Q: How can an antibody grip a β-sheet face that mixes small polar side chains, exposed hydrophobic ones and both charges? The target is T cell receptor alpha variable 36/delta variable 7.

Target sequence: MMKCPQALLAIFWLLLSWVSSEDKVVQSPLSLVVHEGDTVTLNCSYEVTNFRSLLWYKQEKKAPTFLFMLTSSGIEKKSGRLSSILDKKELFSILNITATQTGDSAIYLCAVE

Starting antibody Fv: VH: QVQLKESGPGLVAPSQSLSITCTVSGFSLTVPRDNWVRQPPGKGLEWLGMINYKGDTSYNSALKSRLSISKDNSKSQVFLKMNSLHTDDTARYYCARIRHEALLYWGQGTTLTVSS VL: DIQMTQSPASLSASVGETVTITCRASGNVYNRLAWYQQKQGKSPQLLVYYASALADGVPSRFSGSGSGTQYSLKINSLQPEDFGSYYCQHNYNSPKTFGGGTKLEIK

Backbone model:
Amino acid sequence: MMKCPQALLAIFWLLLSWVSSEDKVVQSPLSLVVHEGDTVTLNCSYEVTNFRSLLWYKQEKKAPTFLFMLTSSGIEKKSGRLSSILDKKELFSILNITATQTGDSAIYLCAVE
Amino acid sequence: QVQLKESGPGLVAPSQSLSITCTVSGFSLTVPRDNWVRQPPGKGLEWLGMINYKGDTSYNSALKSRLSISKDNSKSQVFLKMNSLHTDDTARYYCARIRHEALLYWGQGTTLTVSS
Amino acid sequence: DIQMTQSPASLSASVGETVTITCRASGNVYNRLAWYQQKQGKSPQLLVYYASALADGVPSRFSGSGSGTQYSLKINSLQPEDFGSYYCQHNYNSPKTFGGGTKLEIK
């Protein structure tokens, strides 16, 4: 087994924004270790009935930094090496990070309104 | 746990329509997203379509002109309708429900034979 | 539409051997890839979701891997109950296509 020279640790949390007791947001994977240069895919699946928007945040220290807000299916939003898409029929969003760097090590949070 | 059971006509003549009912029972921890899959004898699985909790549908591109998926939440039922049947539509038809973003719960399937 | 090319189409192996089945997607499916086992006359059963997560009750001799467009299912130390058919499926977008299947037979 070869050791990974760089590690990207993505810790996610189940975030319940404004939801009923039956609504859920599930992120996957729970954690991830990658090499620099890899492409990382983070998934957020949601089970809410009154969906308005899905938001991605990056948290390195205290306060989360906003990344994307998605409201429409099939439209890819892109910002540098990050991209995201929403599927409202299948109830998920993807956050994709290409050419990963050590600065990408963070907690990535998904919230649904 | 969630249980699914398909019921359908068994034997249908070509050019007629198929109607299959999936009855869902048992406790569910997920918002319903139900799929239809078929398998011709001795062949692989073919995804047919899906319906989500709001009633939004999507279909296999090659078959979409002949397919209709609907549901009745009060009866916990999902329906598959296929028009203009061909002998190539002979298959076992399954309904399945998503969990873990994959088809975890499957019915037993019901066999449709299209024969004159 | 994303097509799934699964290989091999058939495979003969002995109990105790290790086998690998592959699926190639014609476009990125972002690890939204599942593997199913189907024994003759039975409904498919989920083995792996999210490319590498094992479904409940699946023995640890099964493992999934891959990313992007290339995915694999590995079965270590085959047991008699592992013979049957295997299918991959993506669930990234519609249509949610299956691979063509792999029939795993005892040698």

A: It has to cover nonpolar surface while replacing the water that polar groups lose. All structures and effects on binding here come from calculation, not experiment. Numbering is sequential along each chain, with antibody residues marked heavy or light.

Q: What happens with heavy T30L and light N31T, in CDR-H1 and CDR-L1?

A: The variant is predicted to impair binding, so the starting design stays. Heavy L30 loses threonine's faint contact with target E47. Light 31 trades a brush with target T41 for a hydrogen bond to N43, and heavy R33 gains a salt bridge to target E47. These contacts don't explain the setback.

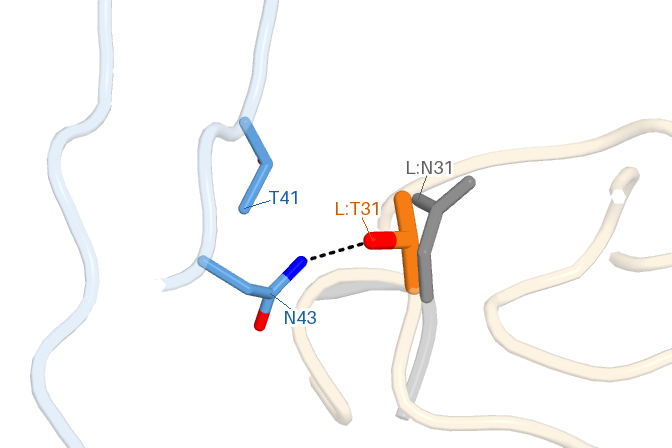
Light N31T beside target T41 and N43, with the old side chain gray, the new one orange and target residues blue. Throughout, dashed lines are the polar contacts of just the one model drawn; the discussion ignores those that don't recur across predictions.

Q: And heavy H100F, in CDR-H3, with light Y30W, in CDR-L1?

A: This pair is predicted to be beneficial and becomes the current lead. Heavy F100 rests against target K24 and V26, where histidine has no lasting contact. Light W30 covers target T41, I94 and N96, as tyrosine does. Added nonpolar burial may outweigh the hydrogen bonds that heavy N52 and Y53 lose to the target backbone, but neither substitution earns separate credit.

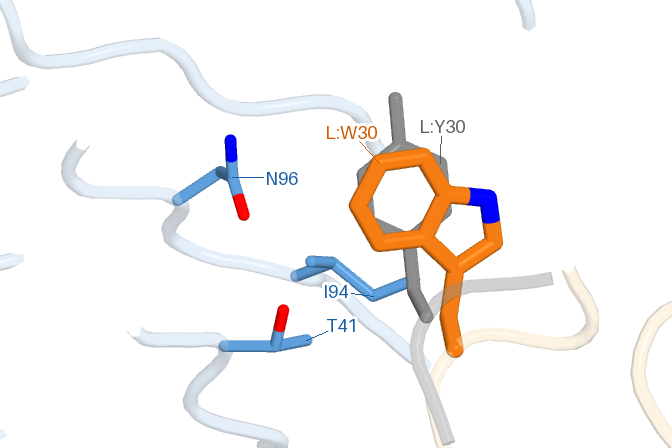
Light Y30W with target T41, I94 and N96.

Q: What about heavy F100Y?

A: It is predicted to be deleterious, and phenylalanine stays. Packing against target K24 and V26 disappears, perhaps because the added hydroxyl is costly to bury there.

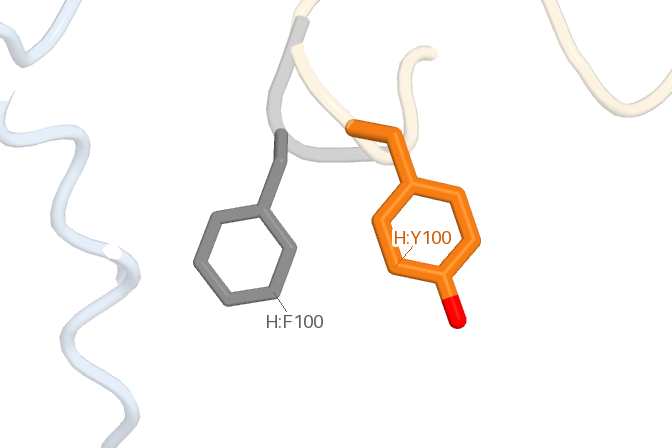
Heavy F100Y, with the old binder laid onto the new pose and no target residue close enough to draw.

Q: How do heavy R33L and Y53E fare, in CDR-H1 and CDR-H2?

A: Together they are predicted to impair binding severely, and are dropped. In the current lead, heavy R33 hydrogen-bonds to the backbone of target E90 and lies against L91, while heavy Y53 skims target V48, T49 and L91. Leucine's side chain cannot donate that bond, but the variant has no reliably modelled placement, so the cause is uncertain.

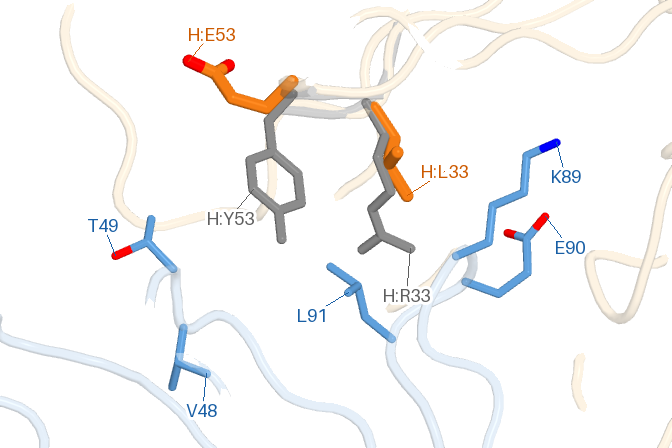
Heavy R33L and Y53E laid onto the earlier design's pose, near target V48, T49, K89, E90 and L91.

Q: What does heavy F100L do?

A: It is predicted to be neutral and isn't kept. Leucine retains contact with target V26 but not K24, suggesting that hydrophobic cover of the valine matters more than aromaticity.

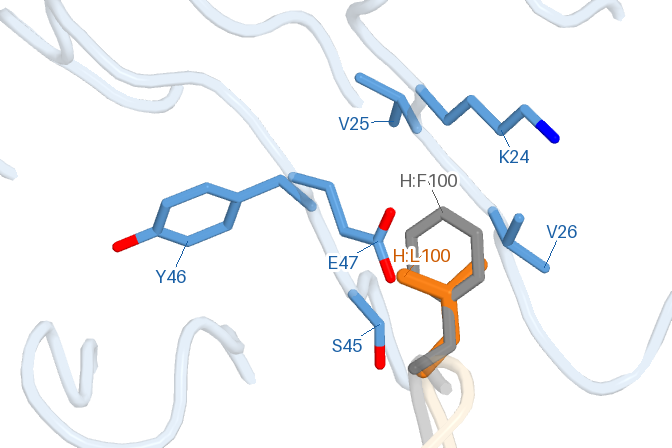
Heavy F100L among target residues including K24, V26 and E47.

Q: And heavy I98Y, in CDR-H3?

A: Binding is predicted to improve, making this the current lead. Tyrosine only grazes target E47, while isoleucine has no stable contact. The benefit may be indirect: heavy R33 gains a salt bridge to target E47, heavy E101 a hydrogen bond to target S28, and light Y50 contact with target P29.

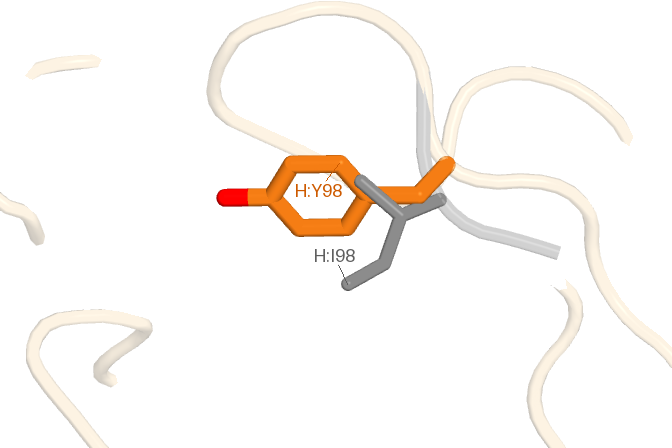
Heavy I98Y, with no target residue near enough to show.

Q: What about heavy E101A, in CDR-H3, with light K96L, in CDR-L3?

A: The predicted effect is neutral, so the current lead stands. Heavy 101 gives up hydrogen bonds to target S28, N43 and S45, and light 96 its salt bridge to target E90. These bonds may barely repay the cost of shedding water, or the substitutions may offset each other.

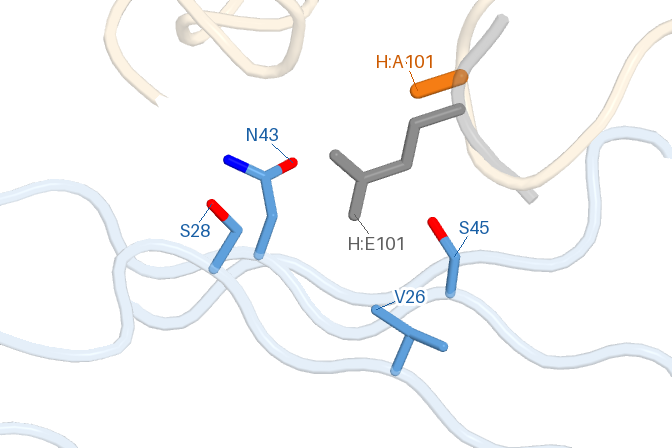
Heavy E101A with target V26, S28, N43 and S45.

Q: And heavy E101G alone?

A: Glycine is predicted to improve binding and is carried forward. The same glutamate bonds vanish, while light Y50 hydrogen-bonds to target S45 instead of the T41 backbone. Removing a carboxylate from uncharged surroundings may help, as may glycine's backbone freedom.

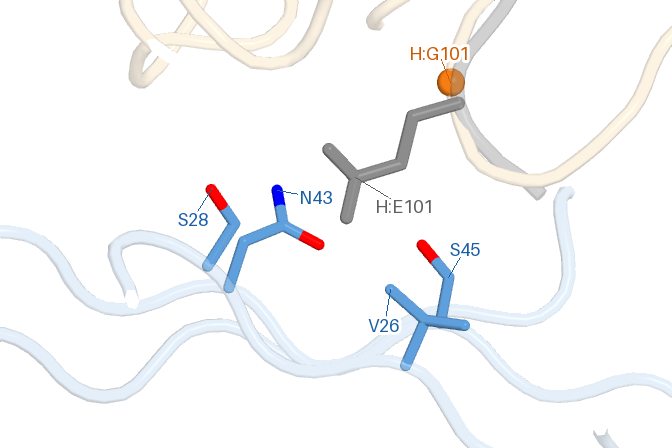
Heavy E101G with target V26, S28, N43 and S45.

Q: What comes of light N91Q, in CDR-L3?

A: It is predicted to be neutral and is set aside. Neither amide engages the target steadily, though heavy R33 loses its salt bridge to target E47.

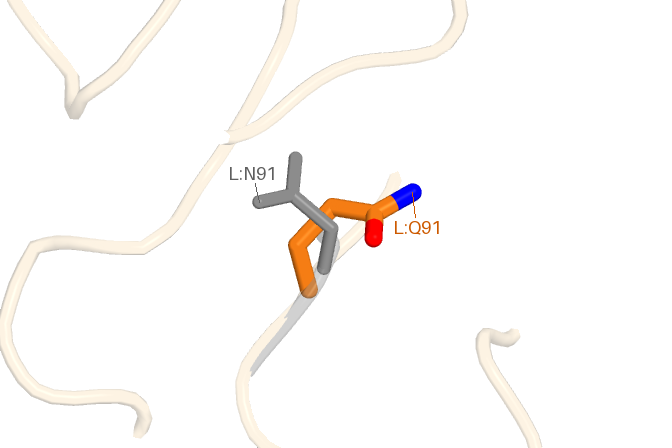
Light N91Q, with no target residue within drawing range.

Q: How about heavy Y53F?

A: Predicted binding is about the same, so tyrosine stays. Either ring sits against target T49, suggesting that the hydroxyl is dispensable here.

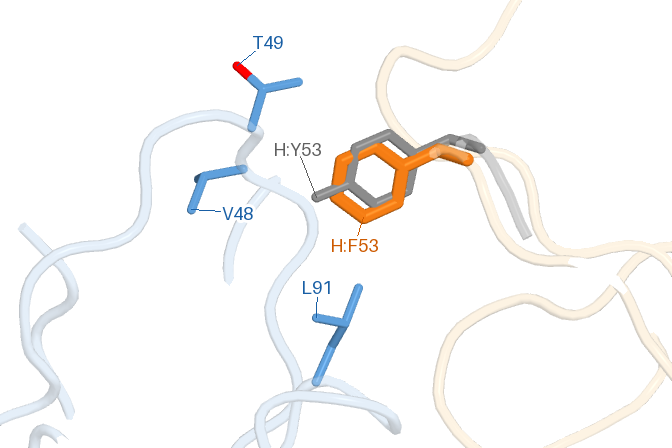
Heavy Y53F beside target V48, T49 and L91.

Q: And heavy T30I?

A: This substitution is predicted to be neutral and isn't adopted. Glancing contacts with target K24, E47 and T49 give way to packing against E22. Heavy R99 also approaches target K24, and their like charges may cancel any gain.

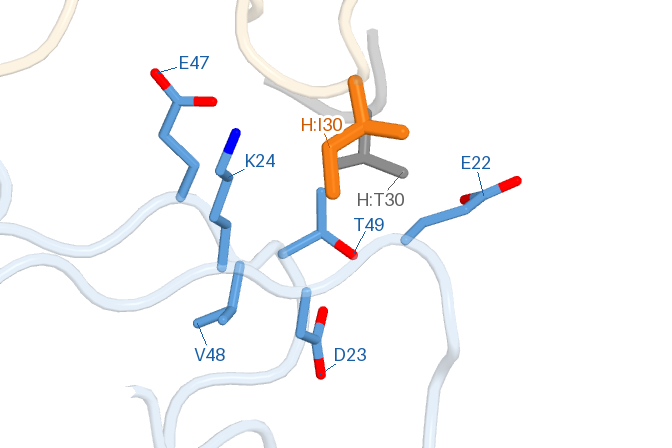
Heavy T30I among target residues including E22, K24, E47 and T49.

Q: What does heavy Y98H change?

A: Predicted binding hardly shifts, and tyrosine remains. In this setting, neither ring holds a contact with the target.

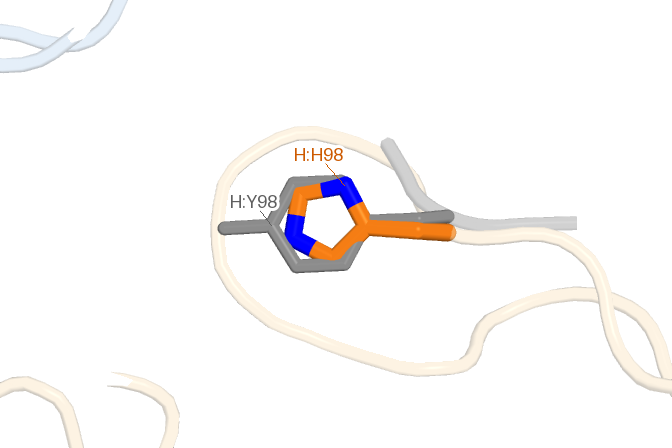
Heavy Y98H, with no target residue close enough to appear.

Q: And heavy L29H, in CDR-H1?

A: The prediction is neutral, leaving leucine in place. A marginal contact with target S21 goes, while heavy T30 settles against target E22.

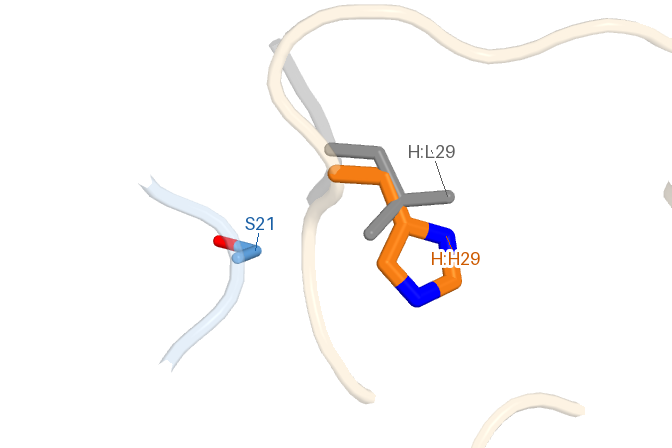
Heavy L29H near target S21.

Q: What about light A53Q, in CDR-L2?

A: It is predicted to be neutral and isn't retained. Alanine brushes target S28; glutamine also reaches P29 and L30, but just as lightly, probably burying little.

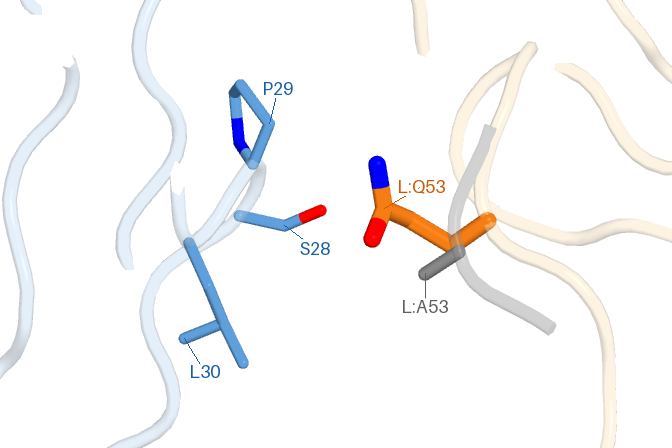
Light A53Q with target S28, P29 and L30.

Q: How does heavy N52D, in CDR-H2, fare with light N31I?

A: The variant is predicted to be beneficial and becomes the current lead. Light I31 lies against target T41 and N43, whereas asparagine only skims T41, and heavy V31 regains contact with target L91. Neither residue at heavy 52 holds a target contact. Better packing is plausible, but the aspartate's contribution can't be separated.

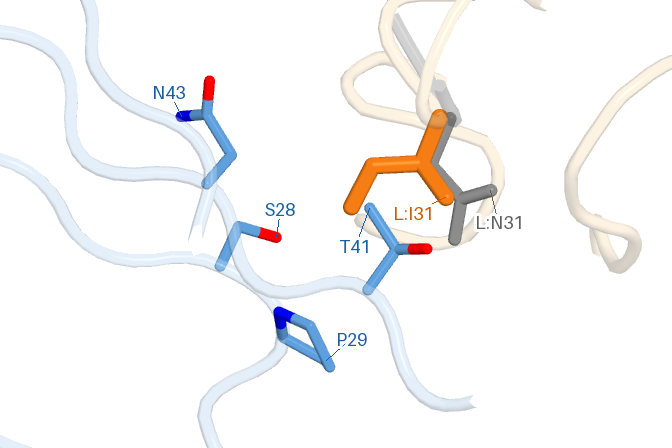
Light N31I with target S28, P29, T41 and N43.

Q: And light R32W with light N93Y, in CDR-L1 and CDR-L3?

A: They are predicted to be strongly deleterious and are discarded. Light W32 keeps arginine's hydrogen bond to target N43 and contact with F92, but loses the bond to S45. Light 93 loses a faint touch on target E90, and heavy Y53 comes off target T49. A rigid indole may fit poorly here, though either substitution could be responsible.

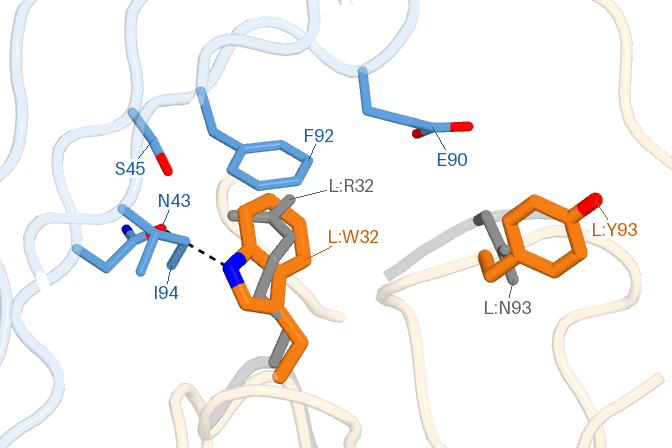
Light R32W and N93Y with target N43, S45, E90, F92 and I94.

Q: Which design is best overall?

A: The one carrying heavy N52D, I98Y, H100F and E101G with light Y30W and N31I. It is predicted to bind far better than the start, with a confidently modelled interface.

Final sequence: VH: QVQLKESGPGLVAPSQSLSITCTVSGFSLTVPRDNWVRQPPGKGLEWLGMIDYKGDTSYNSALKSRLSISKDNSKSQVFLKMNSLHTDDTARYYCARYRFGALLYWGQGTTLTVSS VL: DIQMTQSPASLSASVGETVTITCRASGNVWIRLAWYQQKQGKSPQLLVYYASALADGVPSRFSGSGSGTQYSLKINSLQPEDFGSYYCQHNYNSPKTFGGGTKLEIK

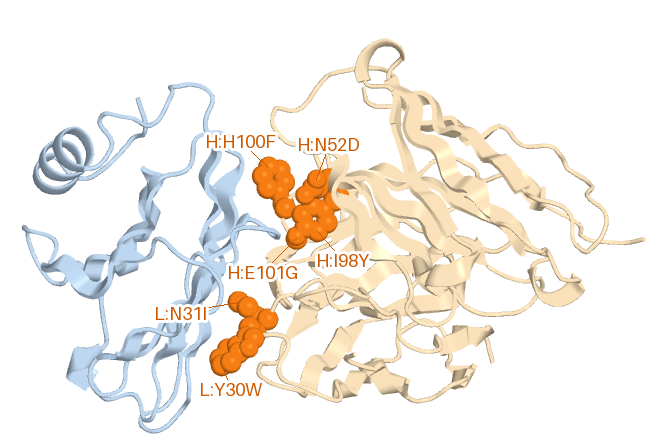
The final complex, with the target pale blue, the binder pale orange and side chains that differ from the start as orange spheres.

Q: So what does this target want from a binder?

A: The predictions favor hydrophobic cover of its strands: phenylalanine or leucine at heavy 100 over target V26, light W30 over target T41, I94 and N96, and light I31 against target T41 and N43. A ring at heavy 53 meets target T49, and light Y92 meets target F92. Heavy 98 does better with tyrosine than isoleucine, and accepts histidine.

The favored polar contacts run from light R32 to target N43 and S45, light Y50 to target S45, and heavy R33 to the target E90 backbone. Heavy R99 and light K96 form salt bridges with target E47 and E90 respectively, though neither is shown to be essential.

The predictions argue against tyrosine at heavy 100 and prefer glycine to glutamate at heavy 101. They also suggest keeping heavy R33 and light R32, although each is replaced only alongside another substitution.